# Mutating a nanobody against ribosomal protein bL21

The target is bacterial large ribosomal subunit protein bL21: MYAIIETGGKQYRVSEGDTLYIEKLPAQPDETVEIDRVLALVDGDSVKIGSPLVDGARVVLKVVRHGRGKKIIVFKYKAKKNYRRKQGHRQAFTQVTVEKIEA

The starting nanobody, numbered sequentially along its chain: QVQLQESGGGLVQAGGSLRLSCKASGIDLSKFDFTWYRQAPGKERELVALINRKGYTGTVDSVKGRFTISRDNVQNTVYLEMNNLKPEDTAVYYCNADDKHNGELYWGQGTQVTVSS

This is the structural model for those sequences.
């Protein structure tokens, strides 16, 4: 069974035991976070797509760490306005493990 | 090596129809779940439709009754039939294959769909 969840404005395909990088969460390392924005639940016998959310579904994430990504300014280098807005900006992320998918 | 190749995109007037194809090579299609995602300009990628390896399907509410996902395991192809197209359906459409056994996700290059008003 896997889920499609939404957090931080992005959608992620997740299974129990997965490790992934998502938009930064306000939790500390070793804390758990429950995501109730579950867009889909899929297994061998069913496909459930939410309207917009799958009722009663939750995904429990455990925060591993926070970090920052690489600067992204390469193709916008010629646009001074965009360059100034993005100079020195690194995209923050949270690394999580998927502890549980509750349906 | 797994490769997904999308085709069938293009420019169409509102109310029109398109059929997207996702041709897979290097895999046995019957062992994969498939998802169509789309990404409109300035927006994040979003779920559109899903078909699991047993043929169960689902679509998001915004396209329910208008889009149909299907698979042909003999032709190694997944389809998205899009009817009654609307300008808000304008996006790049991506095919995604999900290998449950090793957790690998495979993506196509995307095909542009543009719906004019």

All structures and outcomes here are computed predictions, and none has been measured in the lab.

## 1. L50N/D98N

The L50N/D98N variant scores far below the starting design. In CDR2, L50 packs against the target's V42 and V47, while D98 in CDR3 forms a salt bridge with the target's R13. With asparagine at both positions, no reliable pose emerges. Putting a polar amide against valines and removing a charge partner could each be costly.

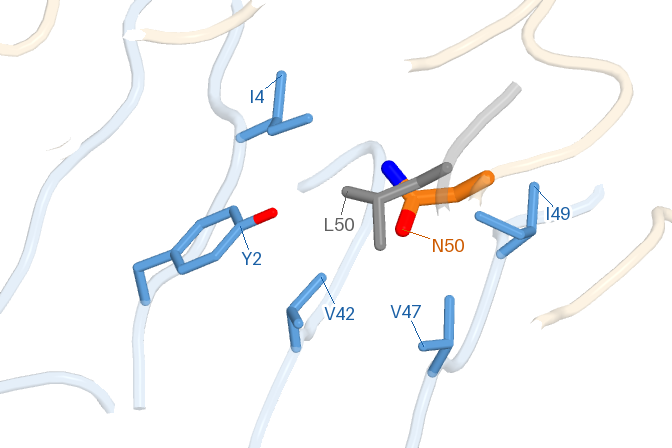
L50N near the target's Y2, V42, V47 and I49, with the old side chain in gray, the new one in orange and target residues in blue. The close-ups each come from a single predicted structure, whose polar contacts are dashed; the discussion ignores those that don't recur across predictions.

## 2. K54R/Y56W/T59L

With K54R/Y56W/T59L, all in CDR2, predicted binding is much weaker. R54 keeps the lysine's packing on target G44 and its salt bridge to D45, and position 59 only grazes target I49 either way. Y56, however, lies along the target's D45, S46 and V47, whereas tryptophan reaches only D45. Framework residue E44 also leaves target K10. The bulkier ring may fit poorly, though it is not tested alone.

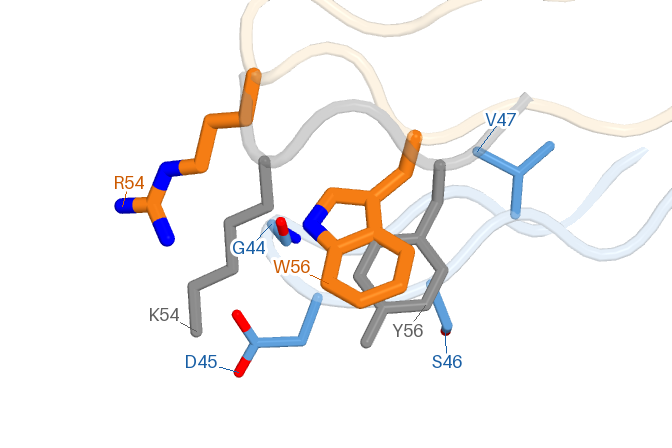
Y56W and K54R beside the target's G44, D45, S46 and V47.

## 3. L50V/N52R

L50V/N52R ranks far worse than the starting design. The original N52 hydrogen-bonds to the backbone of target D43 and rests on V47, close to where L50 packs. The variant cannot be placed with confidence. Valine may be too short to replace the leucine, and arginine too long for a close backbone contact.

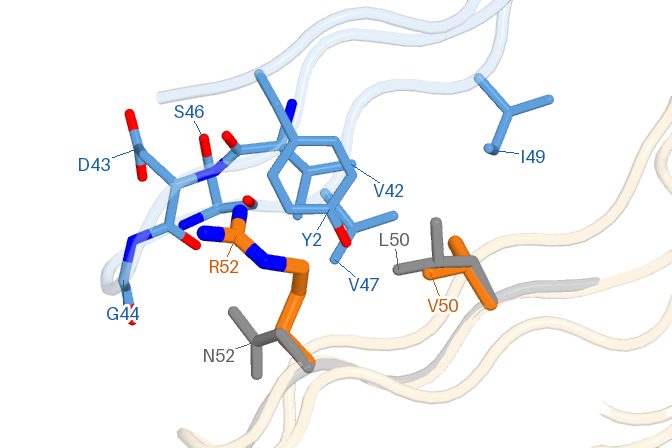
N52R and L50V, overlaid on the earlier design's pose, near the target's V42, D43, G44 and V47.

## 4. T57S/L105E

T57S/L105E is expected to enhance affinity. In CDR3, L105 hardly reaches the target's R13, but glutamate forms a salt bridge with it. Position 57 in CDR2 just brushes target V47 as either threonine or serine. Offering an acid to the arginine is the likelier source of the gain, although the mutations arrive together. Both carry forward into the working design.

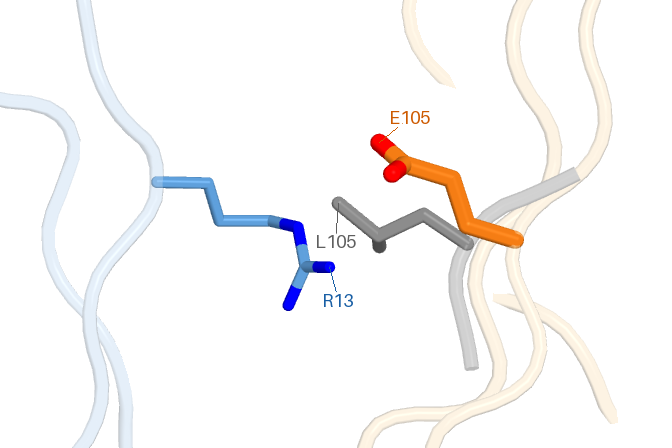
L105E and the target's R13.

## 5. D33I/L50F/T59Y

Predicted affinity is much lower for D33I/L50F/T59Y. In the working design, D33 of CDR1 hydrogen-bonds to and packs against target Y2, L50 touches Y2, V42 and V47, and T59 skims I49. The variant has no dependable pose. Isoleucine cannot supply the side-chain hydrogen bond, and the added aromatic rings may crowd the interface.

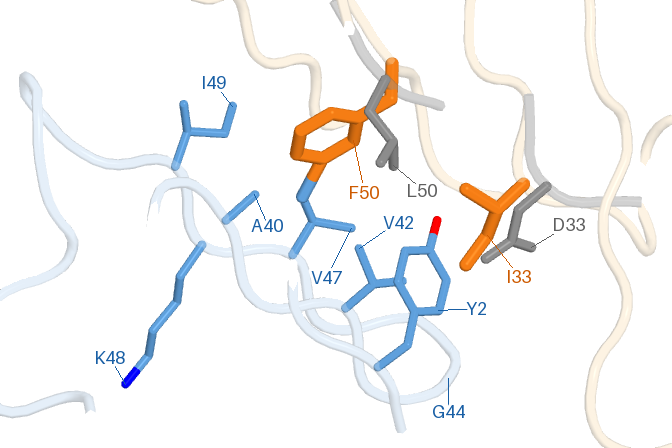
L50F and D33I among the target's Y2, V42, V47 and I49.

## 6. L29V/Y56A/K100R

L29V/Y56A/K100R scores above the working design. In CDR3, K100 already packs on target Y2, hydrogen-bonds to S15 and forms a salt bridge with D18. Arginine keeps all of this and adds packing on R13, despite bringing two positive charges close together. A56 gives up target D45 but still touches S46 and V47, so the tyrosine ring appears dispensable. Position 29 in CDR1 makes no lasting contact before or after.

The broader reach of arginine may help, but the credit cannot be divided. All three mutations join the working design, in which E105 now only grazes target R13.

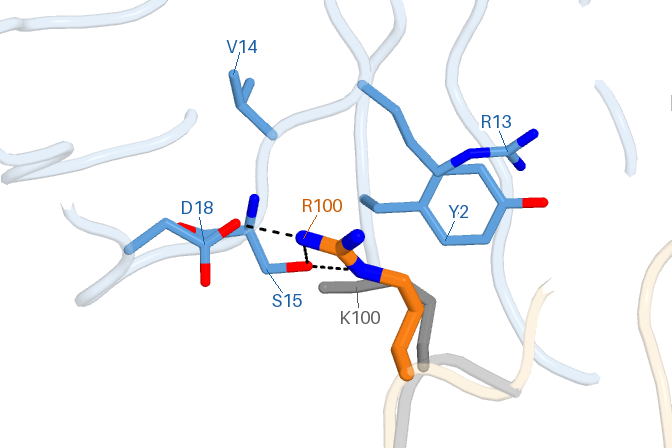
K100R with the target's Y2, R13, S15 and D18.

## 7. D33S/A56V

D33S/A56V is expected to reduce affinity sharply. Serine keeps the hydrogen bond to target Y2 but loses the aspartate's packing, while V56 touches the same target residues as alanine, S46 and V47. The nanobody's T35 and N96 lose their hydrogen bonds to target R13, although E105 regains its salt bridge. A hydrogen bond to Y2 seems insufficient to preserve the surrounding network.

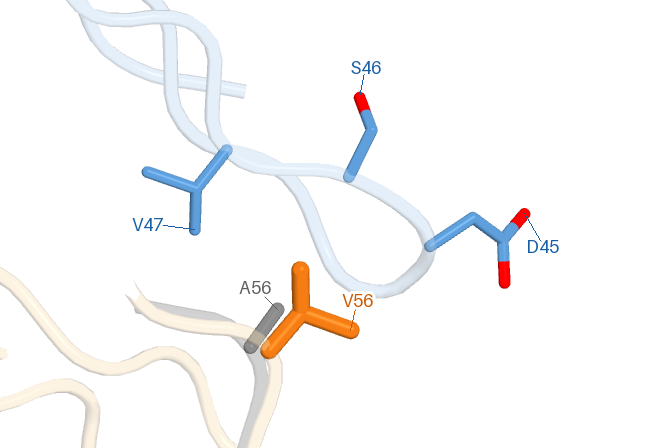
A56V beside the target's D45, S46 and V47.

## 8. L50V/N52R/G58Y

L50V/N52R/G58Y ranks far below the working design. It repeats the pair from variant 3 and adds a tyrosine where G58 lightly touches target V47 and I49. L50's packing is again at stake, along with N52's hydrogen bonds, now to the backbone of both target D43 and G44. The pose is again unreliable, and the shared pair is the natural suspect.

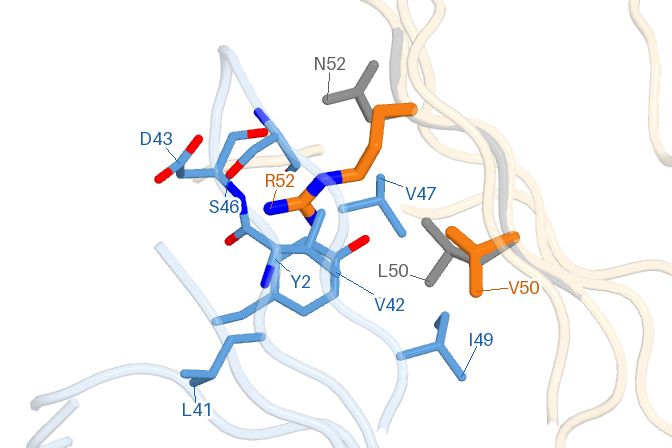
N52R and L50V, superimposed on the earlier design's pose, near the target's Y2, V42, D43 and V47.

## 9. G55N/G58D/E105D

For G55N/G58D/E105D, predicted binding is weaker. Position 55 stays clear of the target. Unlike glycine, D58 packs on target V47, K48 and I49 and hydrogen-bonds to the I49 backbone, and D105 forms a salt bridge with R13.

Elsewhere, the nanobody's Y37 and L47 gain contacts with target Q11 and I49, respectively. But L47 loses its backbone hydrogen bond to Q11, E44 leaves target K10, and L50 leaves target Y2. The new contacts may come at the expense of better ones.

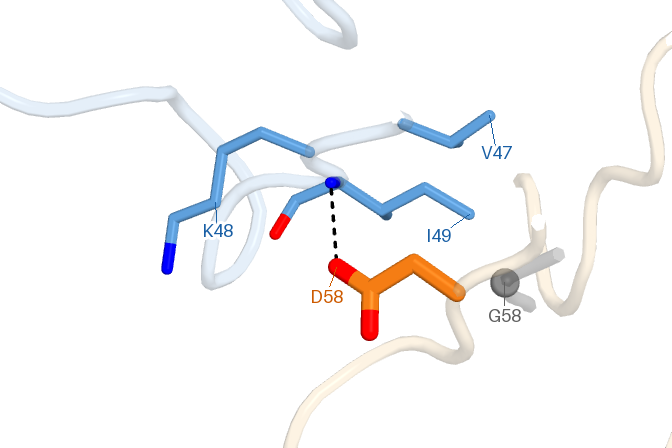
G58D next to the target's V47, K48 and I49.

## 10. D33N/A56I/D98P

The D33N/A56I/D98P variant scores far below the working design. It removes the acids facing target Y2 and R13 and enlarges the side chain resting on S46 and V47. No trustworthy pose is found, so the cause is uncertain. Proline cannot form D98's salt bridge and may also distort CDR3.

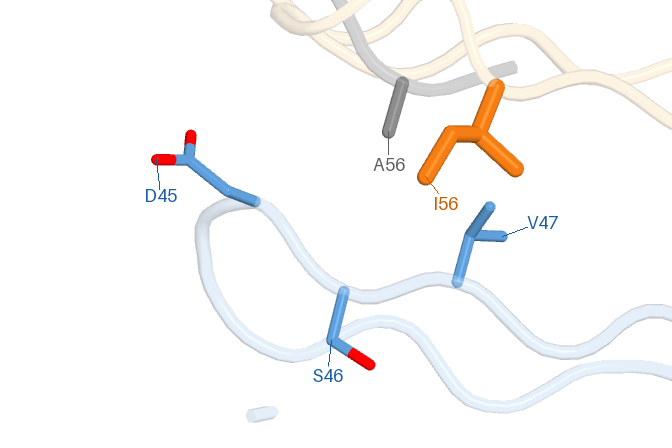
A56I near the target's D45, S46 and V47.

## 11. R53T/G55N

R53T/G55N leaves predicted affinity about the same. Neither CDR2 position holds a steady contact with the target, before or after, which probably explains the tolerance. It also suggests that G55N was not the main problem in variant 9. The working design stays as it is.

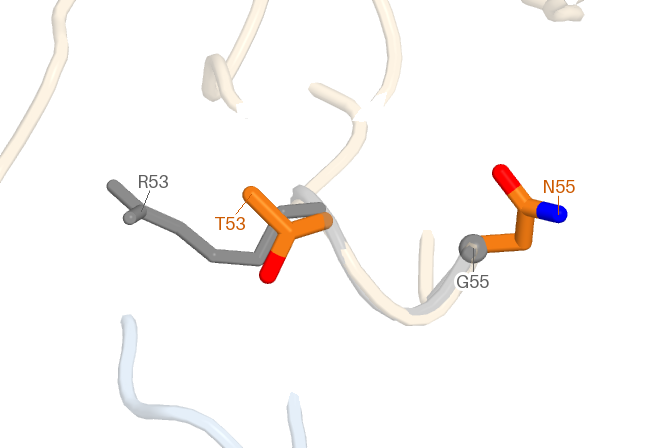
R53T and G55N, with no target residue close enough to be drawn.

## 12. T35I/D98W

T35I/D98W ranks worse than the working design. T35 hydrogen-bonds to target R13, whereas isoleucine only brushes R13 and I4. W98 packs on target Y2 and R13 but cannot keep the aspartate's salt bridge. The nanobody's L47 and L50 also lose their packing on target I4 and Y2, respectively. Even with E105 pairing with R13 again and R100's like charge no longer close, nonpolar contact seems a poor substitute for the arginine's polar partners.

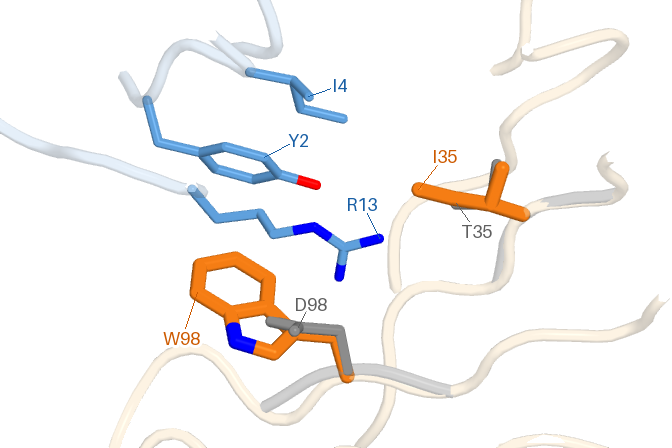
D98W and T35I near the target's Y2, I4 and R13, with the old binder laid onto the new pose.

## 13. D33N/S57T/N96Y

Predicted binding is much weaker with D33N/S57T/N96Y. N33 still packs on target Y2 but loses the hydrogen bond. In CDR3, Y96 keeps the asparagine's hydrogen bond to target R13 and adds packing, while the restored T57 just skims V47. The nanobody's L50 and R100 both lose touch with Y2, with L50 picking up target I49. A looser hold on Y2 may account for the drop.

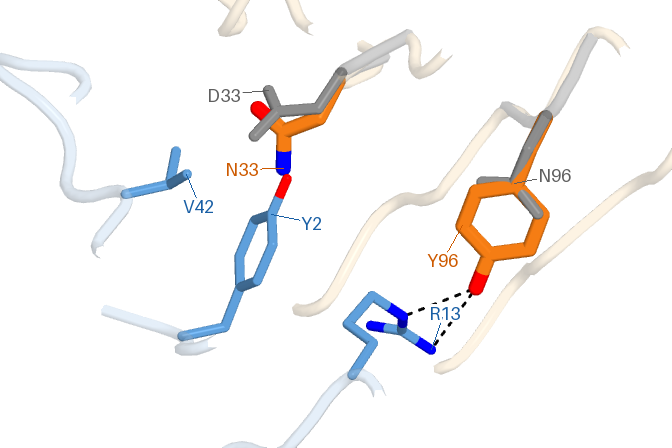
D33N and N96Y with the target's Y2, R13 and V42.

## 14. D33W/D98Y

D33W/D98Y is expected to reduce affinity greatly. W33 spreads over target Y2, R13 and V42 without the hydrogen bond to Y2, and Y98 packs on R13 without the salt bridge. The nanobody shifts, and its framework loses the E44 contact with target K10 and the L47 contacts with I4 and Q11. New contacts from Y37, L47 and V60 apparently do not compensate. The large rings may be pushing the partners out of register.

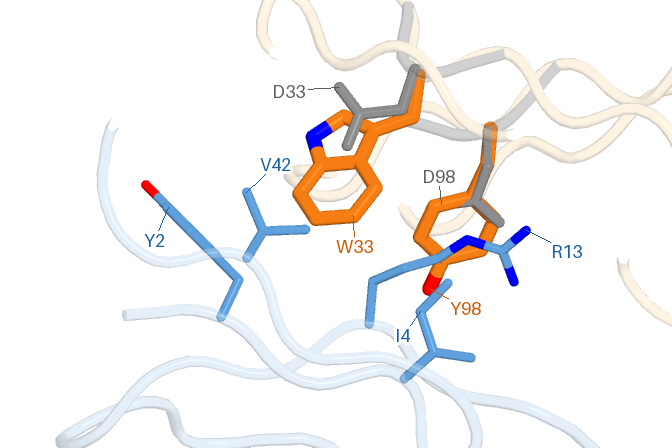
D33W and D98Y near the target's Y2, R13 and V42, with the old binder overlaid on the new pose.

## 15. L50Q/N52D/K54P

L50Q/N52D/K54P scores far below the working design. These CDR2 positions normally meet target Y2, V42 to G44, and V47, but the variant has no convincing pose. Glutamine brings polarity to a hydrophobic patch, aspartate lacks asparagine's hydrogen-bond donor, and proline may constrain the loop where K54 rests on G44. Any of these could contribute.

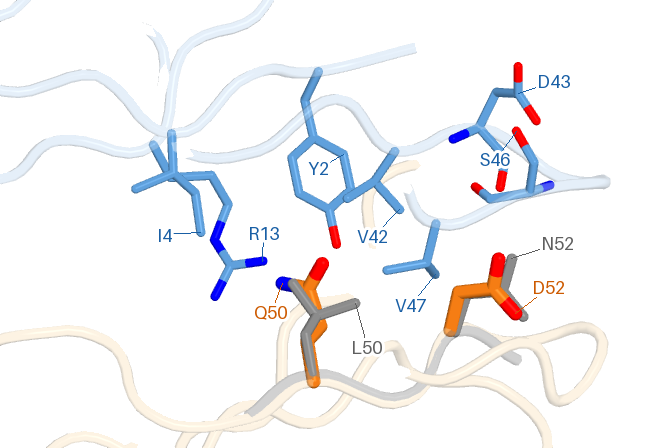
L50Q and N52D, laid onto the earlier design's pose, near the target's Y2, V42, D43 and V47.

## 16. G58D/G103K

With G58D/G103K, predicted affinity is lower. Position 103 in CDR3 makes no stable contact as glycine or lysine. D58 again packs along target V47 to I49 and hydrogen-bonds to the I49 backbone. The nanobody's Y37 and R100 gain hydrogen bonds to target R13, and its L47 reaches I49, but E44, L47 and L50 lose the same contacts as in variant 9. The repeated pattern suggests that G58D disturbs how the nanobody sits.

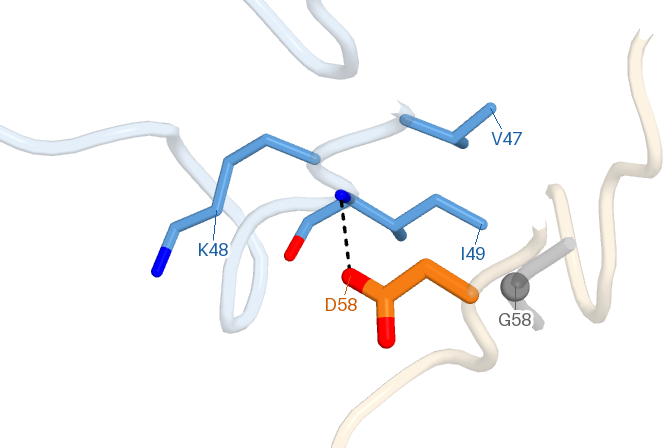
G58D alongside the target's V47, K48 and I49.

## 17. N52F/D98S

N52F/D98S ranks far worse than the working design. Phenylalanine cannot reproduce N52's hydrogen bonds to the backbone of target D43 and G44, and serine cannot replace D98's salt bridge to R13. With no credible pose to inspect, either loss may be responsible.

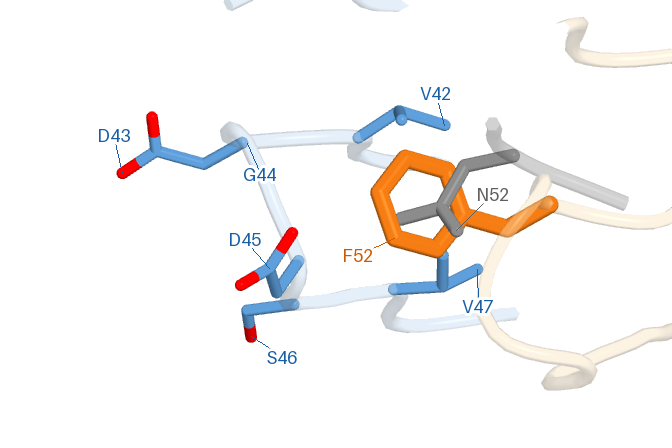
N52F near the target's V42, D43, G44 and V47.

## What bL21 wants from a binder

The best design overall is variant 6, which carries L29V/Y56A/T57S/K100R/L105E. It ranks better than the start and has a confidently predicted interface.

Its sequence is: QVQLQESGGGLVQAGGSLRLSCKASGIDVSKFDFTWYRQAPGKERELVALINRKGASGTVDSVKGRFTISRDNVQNTVYLEMNNLKPEDTAVYYCNADDRHNGEEYWGQGTQVTVSS

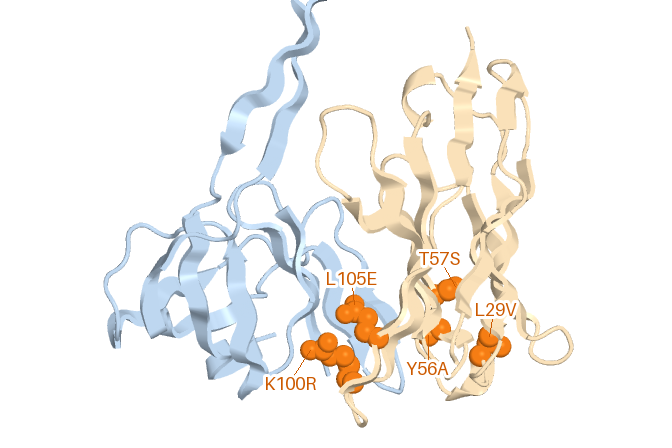
The final complex, with the target in pale blue, the nanobody in pale orange and side chains that differ from the start as orange spheres.

The predictions favor polar partners around the target's Y2 and R13. On the nanobody, that means D33 to hydrogen-bond and pack with Y2, D98 to pair with R13, and T35 and N96 to hydrogen-bond to it. A long, positive side chain at 100 reaches target S15 and D18. Glutamate at 105 arrives with a gain, though its salt bridge does not persist in the final design.

In CDR2, they favor leucine at 50 against target Y2, V42 and V47, and asparagine at 52 for the backbone of D43 and G44. Alanine suffices at 56, while 53 and 55 tolerate the changes tried together. The framework contributes too, with E44 on target K10, L47 on I4 and Q11, and D61 on S51.

The predictions argue against replacing the nanobody's D33, L50, N52 or D98. Every variant that does so ranks worse, although each carries several mutations. They also disfavor trading polar contacts for bulky rings, and placing aspartate at 58, where new local contacts come with losses elsewhere in the interface.